Side-chain changes in a minibinder directed at a rhodanese-like domain

The starting design was an 86-residue minibinder that laid its first two helices against a largely helical surface of the target, thiosulfate sulfurtransferase (rhodanese)-like domain containing 1. However plausible they seem, the structures and binding effects described here were computed, and none was measured.

Target sequence: MTGVPTVSLPELCSLIASGRARLFDVRTREEAAAGTIPGALNIPVAELESALKMEPAAFQALYSAEKPKREDQNLIFFCQVGRRGHQATQIAHNLGYTGARNYAGAYKEWVERFST

Starting binder sequence: SKQQLRNIRWLKRAIKRAMKKIGDRPEYEEEYETFIIMVDLLLEDFKEELRKSKEGREVKRELKDLRKKLKRNLKKAKEKKREQNQ

Predicted structure:
Amino acid sequence: MTGVPTVSLPELCSLIASGRARLFDVRTREEAAAGTIPGALNIPVAELESALKMEPAAFQALYSAEKPKREDQNLIFFCQVGRRGHQATQIAHNLGYTGARNYAGAYKEWVERFST
Amino acid sequence: SKQQLRNIRWLKRAIKRAMKKIGDRPEYEEEYETFIIMVDLLLEDFKEELRKSKEGREVKRELKDLRKKLKRNLKKAKEKKREQNQ
Repeated sequence: MTGVPTVSLPELCSLIASGRARLFDVRTREEAAAGTIPGALNIPVAELESALKMEPAAFQALYSAEKPKREDQNLIFFCQVGRRGHQATQIAHNLGYTGARNYAGAYKEWVERFST
Repeated sequence: SKQQLRNIRWLKRAIKRAMKKIGDRPEYEEEYETFIIMVDLLLEDFKEELRKSKEGREVKRELKDLRKKLKRNLKKAKEKKREQNQ
């Protein structure tokens, strides 16, 4: 099993409570528009590498949010079922974002636990 | 901080709504176990923040009350699962 760092749902909730986590929904814009984890920034996985390479001012203009710094901790990527979130975490690590982790339970688990 | 207390209360309410929807149904035993872990982590990770102020102590009491309800529903779910298997 190829390892990227992961976070469980209980740990994710503690990170959200702390106010120090940055959540990235790497699903399509259509998926995120239908519902996401509160506070998540949507950056589809297909454009994530370009987003993390662009200048901070360009990132701010495009996503209306501050670009994460490479030293930032608790950068949490998730998708619908886990595959794109794993991919996104790998992309972020390859670009030097060593604080990136995959929420492997993904939006499916979030909805299953909090929306039923 | 006050923001952390607000975040904890939001999570507490989300767990409480989920608990009300699933009740004591035996198929949700694992969900109750997960919710209990979440509440225990909040109590431990924010121990100082929950102790320091009147608002923090109120939030701590609310979390403990929720934990008690979650444990009660888990016990009932386990009892119902055994009855179905008999």

The site joined two stretches of the target, Leu9 to Gly19 and Trp110 to Thr116, along with the loop residue Pro38. From the binder's first helix, Gln4 and Asn7 formed hydrogen bonds to the target backbone, while Trp10, Leu11 and Ala14 lay against mostly nonpolar side chains. The second helix gathered Thr34, Ile37, Met38 and Leu41 around target Pro10, set Glu31 and Phe35 against target Arg113, and brought Phe46 onto target Ala17 and Ser18. Each variant carried one change to the binder and was compared with the working design, meaning the best design up to that point.

(1) Met38Ile, in the second helix, made predicted binding much stronger. Methionine had reached target Leu9, Pro10, Cys13 and Phe114, whereas isoleucine touched only Pro10 and Cys13, and binder Thr34 also lost its contact with Pro10. The contacts alone therefore did not explain the gain. A shorter, branched side chain may have fitted the space with less strain, and it has less flexibility to lose on binding. This variant became the working design.

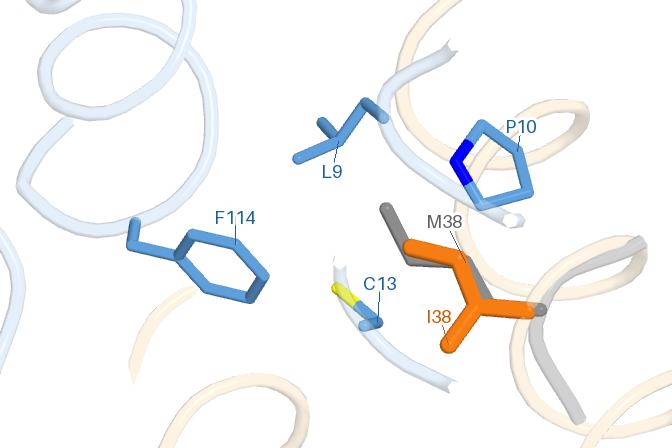
Met38Ile beside target Leu9, Pro10, Cys13 and Phe114, with the old side chain in gray, the new one in orange and target residues in blue. These views use one predicted model apiece and draw its polar contacts as dashes; the text follows the consensus of the predictions, so the two can differ.

(2) Glu31Asn was predicted to stabilize the complex. The glutamate, early in the second helix, had formed a salt bridge with target Arg113. Asparagine stayed against that arginine and hydrogen-bonded both to it and to the backbone of target Glu112. Elsewhere, binder Tyr28, Thr34 and Leu41 gained contacts with target Thr116, Arg113 and Ser14, respectively. An amide can donate as well as accept hydrogen bonds, which probably suited this spot better than a carboxylate did. The change was carried forward.

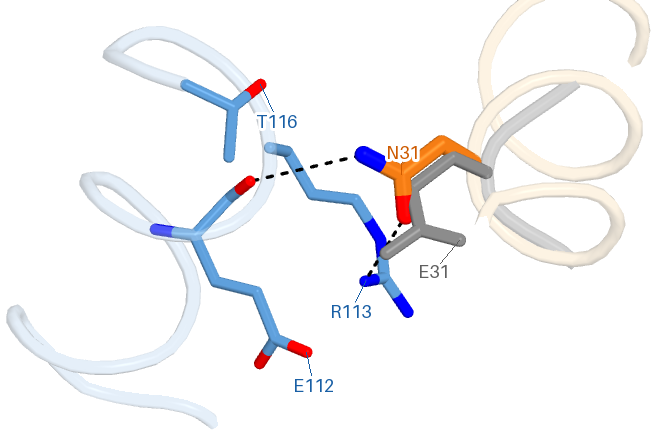
Glu31Asn with target Glu112, Arg113 and Thr116.

(3) Phe46His left predicted binding about the same. Histidine preserved the contacts of phenylalanine with target Ala17 and Ser18 and added hydrogen bonds to the side chain and backbone of target Ser14. However, binder Gln4 lost its hydrogen bond to Ser18, and binder Leu41 parted from Ser14. These gains and losses may have cancelled, and the working design kept Phe46.

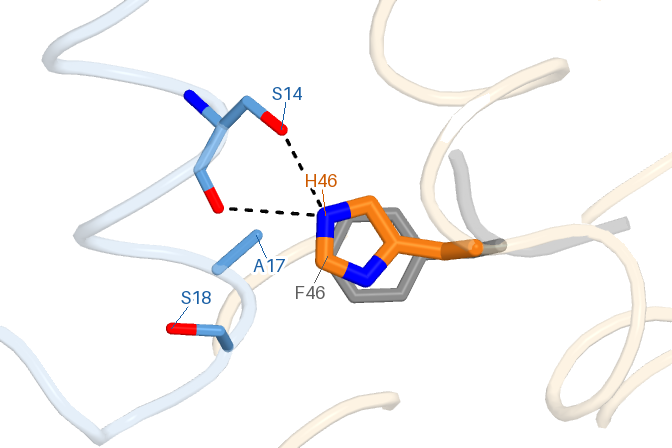
Phe46His with target Ser14, Ala17 and Ser18.

(4) With Phe35Met, predicted binding was weaker. The phenyl ring had rested against target Arg113, which methionine only grazed. An aromatic face offers arginine a broad surface and can attract its positive charge, and a flexible thioether chain was probably a poor substitute. Phe35 was retained.

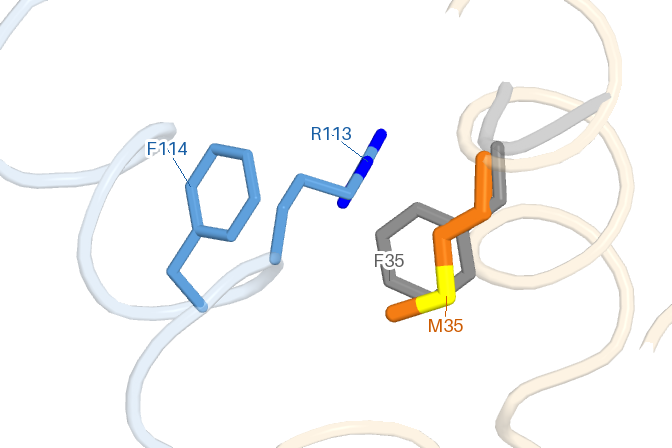
Phe35Met with target Arg113 and Phe114.

(5) Asn7Gly, in the first helix, was predicted to destabilize the complex. Asparagine had hydrogen-bonded to the backbone of target Ile16 and Ala17 and lain against Ala17, while glycine hardly reached that residue. Binder Gln4 also lost its hydrogen bond to target Ser18, although binder Thr34 gained one to target Arg113. Both the missing side chain and the tendency of glycine to loosen helices could have contributed. The change was set aside.

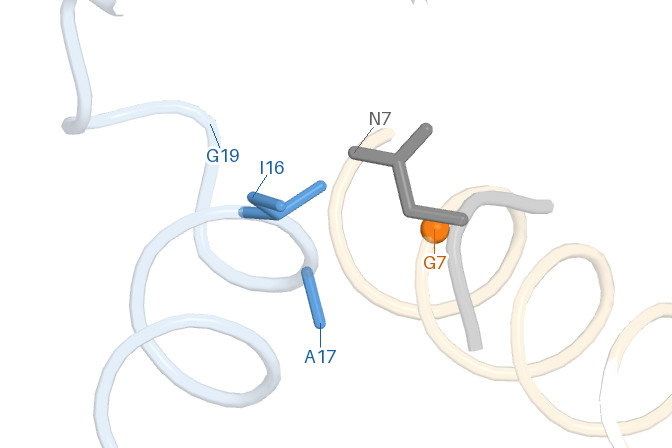
Asn7Gly with target Ile16, Ala17 and Gly19.

(6) Asn7Leu, at the same position, had no clear effect on predicted binding. Leucine gave up the hydrogen bonds to the target backbone but remained against target Ala17. Read alongside the glycine variant, this suggested that those bonds were dispensable as long as a side chain covered Ala17 and supported the helix. Asn7 stayed in the working design.

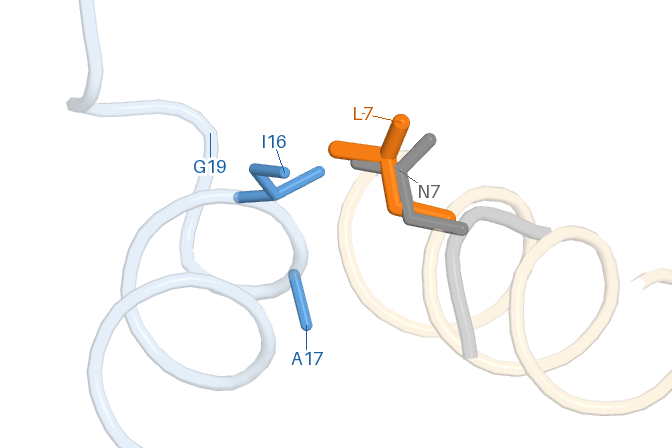
Asn7Leu with target Ile16, Ala17 and Gly19.

(7) Predicted binding was much weaker with Leu11Trp. Leucine had extended from the first helix onto target Cys13 and Ala17. The variant could not be placed reliably on the target, so the contacts of the tryptophan were unknown. One reasonable inference was that the indole was too large for a space that leucine already filled. Leu11 was kept.

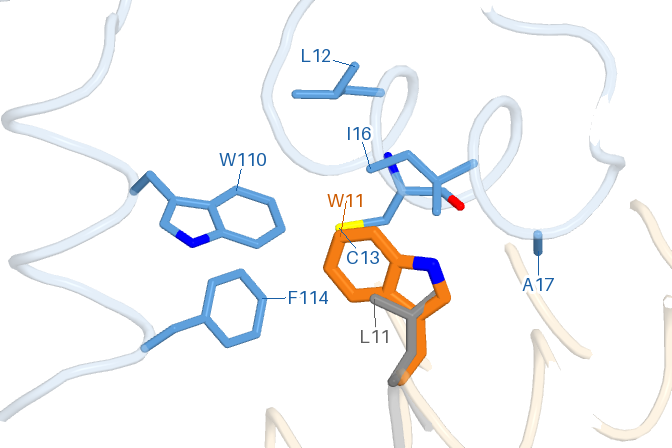
Leu11Trp, laid onto the earlier design's pose, with target Leu12, Cys13, Ile16, Ala17, Trp110 and Phe114.

(8) Phe35Asp was predicted to destabilize the complex greatly. Aspartate replaced the ring's contact with target Arg113 by a salt bridge. Binder Asn31 gained a backbone hydrogen bond with that arginine but lost its bond to target Glu112, and binder Tyr28 and Leu41 came away from target Thr116 and Ser14. Pairing the charges apparently could not repay the loss of aromatic surface and the cost of drawing a carboxylate out of water. The variant was not taken further.

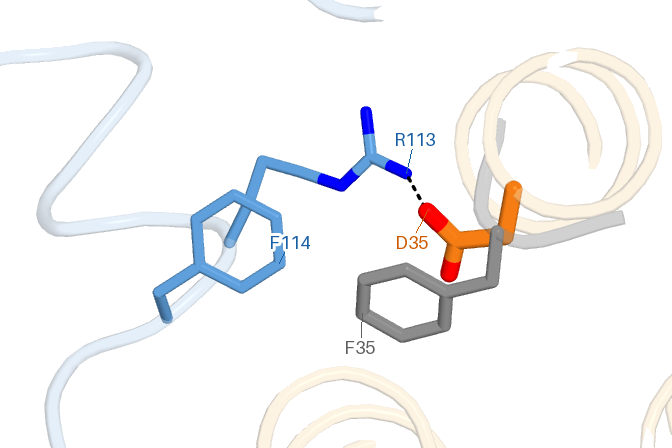
Phe35Asp with target Arg113 and Phe114.

(9) Ile15Trp, in the first helix, gave much weaker predicted binding. Isoleucine had only brushed target Phe114. Tryptophan made fuller contact with it, but the hydrogen bond from binder Asn31 to target Arg113 disappeared. The bulky ring may have disturbed the neighbouring part of the interface, although the contacts did not fully account for so large a loss. Ile15 remained.

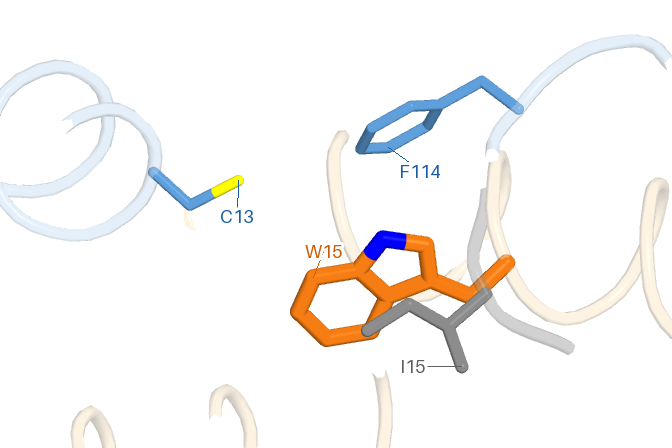
Ile15Trp with target Cys13 and Phe114.

(10) Phe46Leu weakened predicted binding. Where phenylalanine had covered target Ala17 and Ser18, leucine made no lasting contact with the target, and a new hydrogen bond from binder Thr34 to target Arg113 did not make up the difference. Since histidine had been tolerated, this position seemed to need the reach and flat shape of a ring more than hydrophobicity alone. The working design was unchanged.

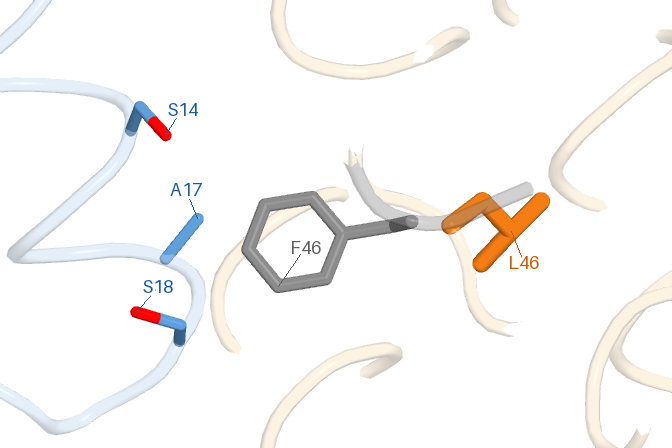
Phe46Leu with target Ser14, Ala17 and Ser18.

(11) Ala14Leu, in the first helix, was predicted to stabilize the complex. Alanine had touched only target Phe114, and leucine kept that contact while extending to target Trp110. The larger aliphatic side chain probably filled spare room beside these aromatic residues and buried more nonpolar surface. Leu14 joined Ile38 and Asn31 in the working design.

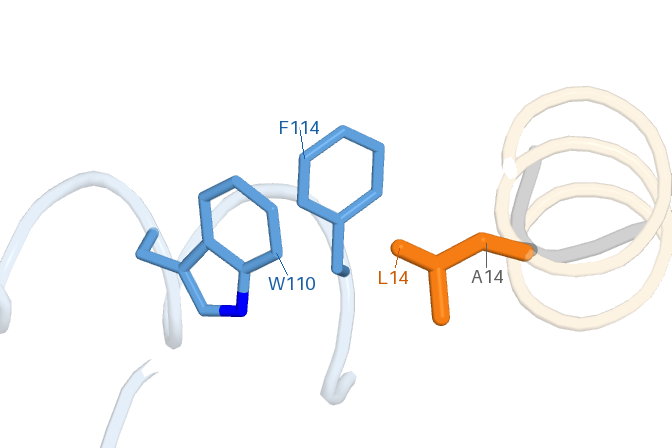
Ala14Leu with target Trp110 and Phe114.

(12) Predicted binding was essentially unchanged by Ile37Glu. Both side chains lay against target Pro10 from the second helix. The methylene groups of glutamate may have supplied that contact while its charged end stayed in solvent. The change was not adopted.

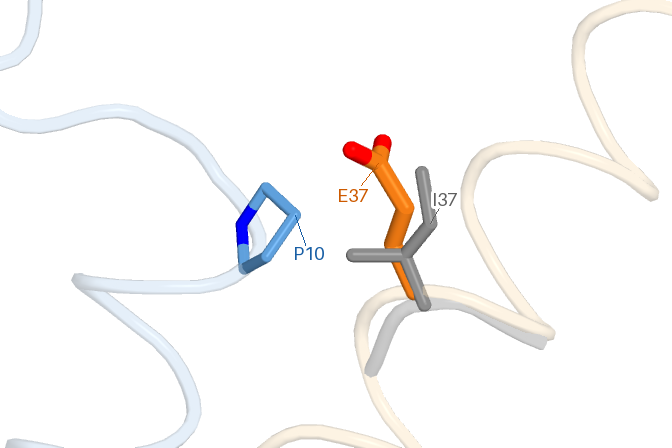
Ile37Glu with target Pro10.

(13) Glu44Lys, a charge reversal in the second helix, was predicted neither to stabilize nor to destabilize the complex. Neither residue made persistent contact with the target, which probably explained why the sign of the charge mattered so little. Glu44 was left in place.

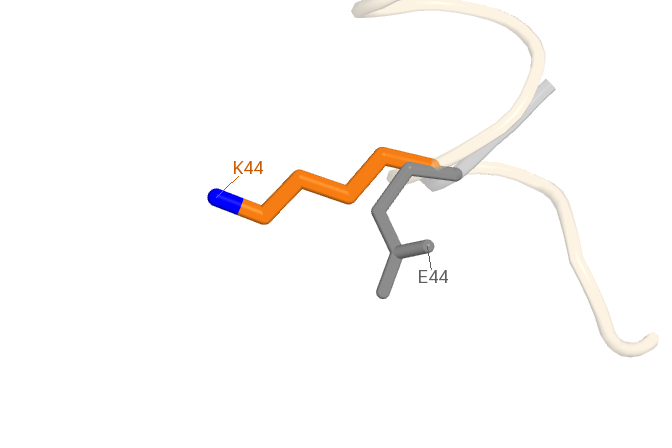
Glu44Lys, with no target residue near enough to be drawn.

(14) Lys21His, late in the first helix, made little difference to predicted binding. Lysine had lain against target Thr116, the last residue of the chain, and histidine scarcely met it. This peripheral contact thus appeared to contribute little. The working design retained Lys21.

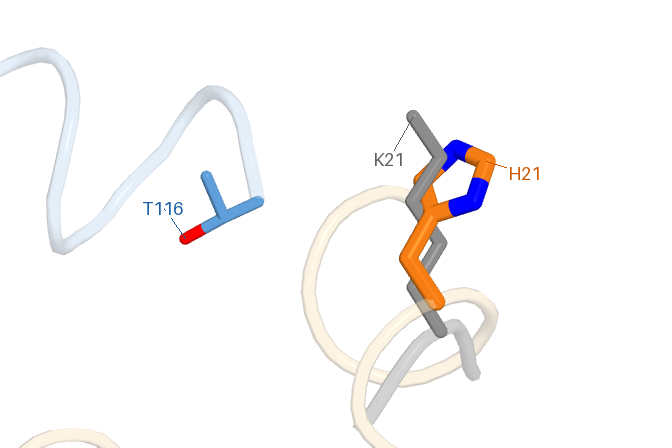
Lys21His with target Thr116.

(15) With Thr34Ile, the predicted stability of the complex held steady. Threonine and isoleucine, both branched at the beta carbon, each sat against target Arg113. The hydroxyl group seemed unnecessary, and extra nonpolar surface brought no evident benefit, so Thr34 stayed.

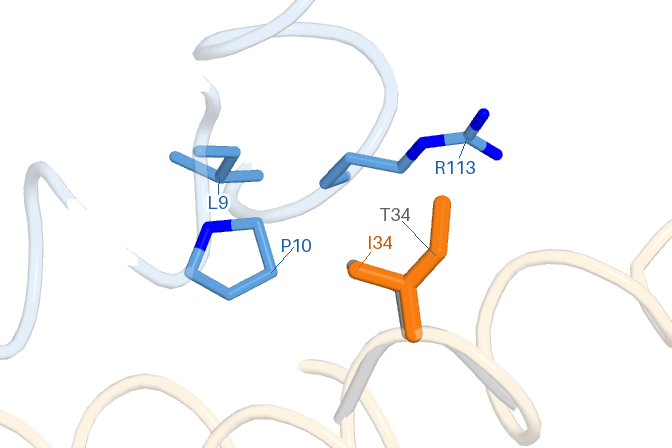
Thr34Ile with target Leu9, Pro10 and Arg113.

(16) Glu30Lys left predicted binding much as it was. In the working design, Glu30 lay against target Arg113 and formed a salt bridge with it, whereas lysine made only marginal contact. An exposed ion pair competes with water and is often worth little, and the flexible lysine may have avoided repulsion by turning away. Glu30 was kept.

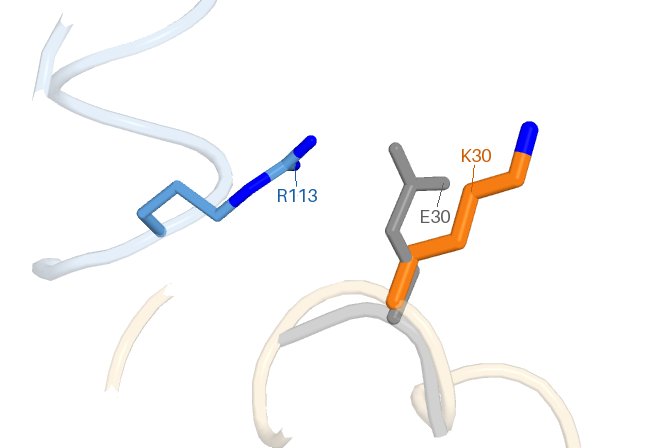
Glu30Lys with target Arg113.

(17) Gln4Glu, near the start of the first helix, was neutral for predicted binding. Glutamate remained against target Ser18 but lost the hydrogen bond that glutamine had made to its backbone, as would be expected if the amide had been the donor. That bond at the rim of the interface appeared to matter little. The change was not carried forward.

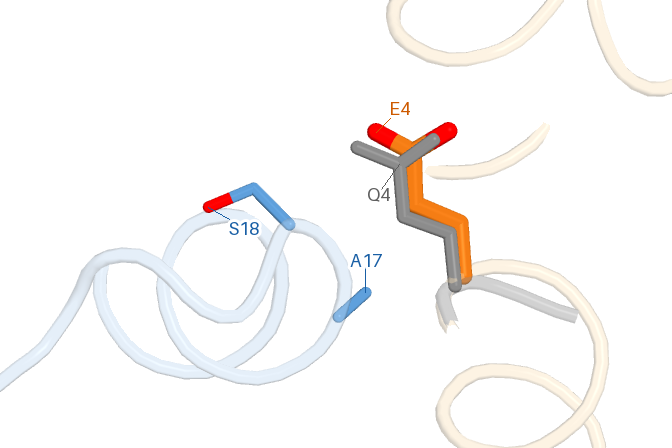
Gln4Glu with target Ala17 and Ser18.

(18) Phe35Asn was predicted to destabilize the complex. Phenylalanine by now contacted both target Arg113 and Phe114, while asparagine only skimmed Phe114. Binder Glu30 and Thr34 no longer lay against Arg113 and binder Tyr28 left target Thr116, although binder Ile38 gained contact with target Leu9. Together with the methionine and aspartate variants, this pointed to the aromatic ring as the important feature, perhaps also as a support for its neighbours. Phe35 was again retained.

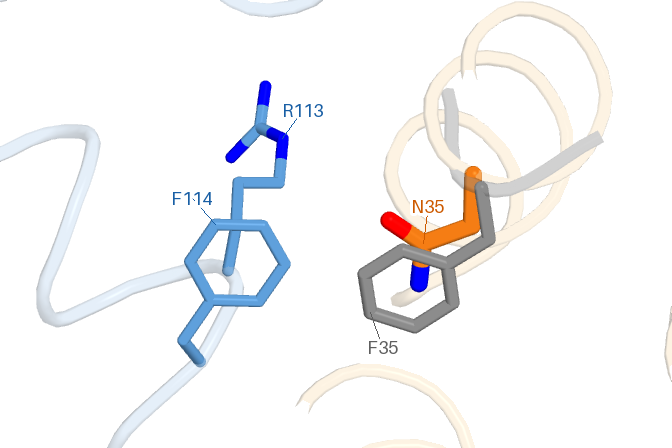
Phe35Asn with target Arg113 and Phe114.

The best design overall was variant 11, which combined Met38Ile, Glu31Asn and Ala14Leu. Its predicted binding was much stronger than that of the starting design, and its interface was modelled with confidence.

Final binder sequence: SKQQLRNIRWLKRLIKRAMKKIGDRPEYEENYETFIIIVDLLLEDFKEELRKSKEGREVKRELKDLRKKLKRNLKKAKEKKREQNQ

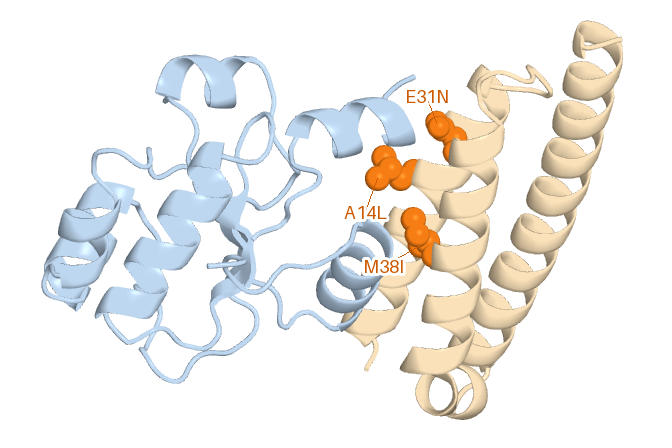
The whole final complex, with the target in pale blue, the binder in pale orange and the side chains that differ from the start as orange spheres.

Against this target, the predictions favored a nonpolar core of well-matched size: a compact Ile38 on target Pro10 and Cys13, Leu11 on target Cys13 and Ala17, and Leu14 on target Trp110 and Phe114. Around target Arg113 they favored an aromatic ring at binder position 35 and a short, neutral amide at position 31. Near target Ala17 they preferred a ring at binder position 46, either phenylalanine or histidine, and a side chain at position 7 long enough to make contact. Binder Trp10, Leu41 and Asp45 also stayed in the interface but were never varied, while positions 4, 21, 30, 34, 37 and 44 each tolerated the one alternative tried. The predictions argued against tryptophan at binder positions 11 and 15, glycine at 7 and loss of the ring at 35 or 46, and against trading a close fit for a salt bridge to target Arg113.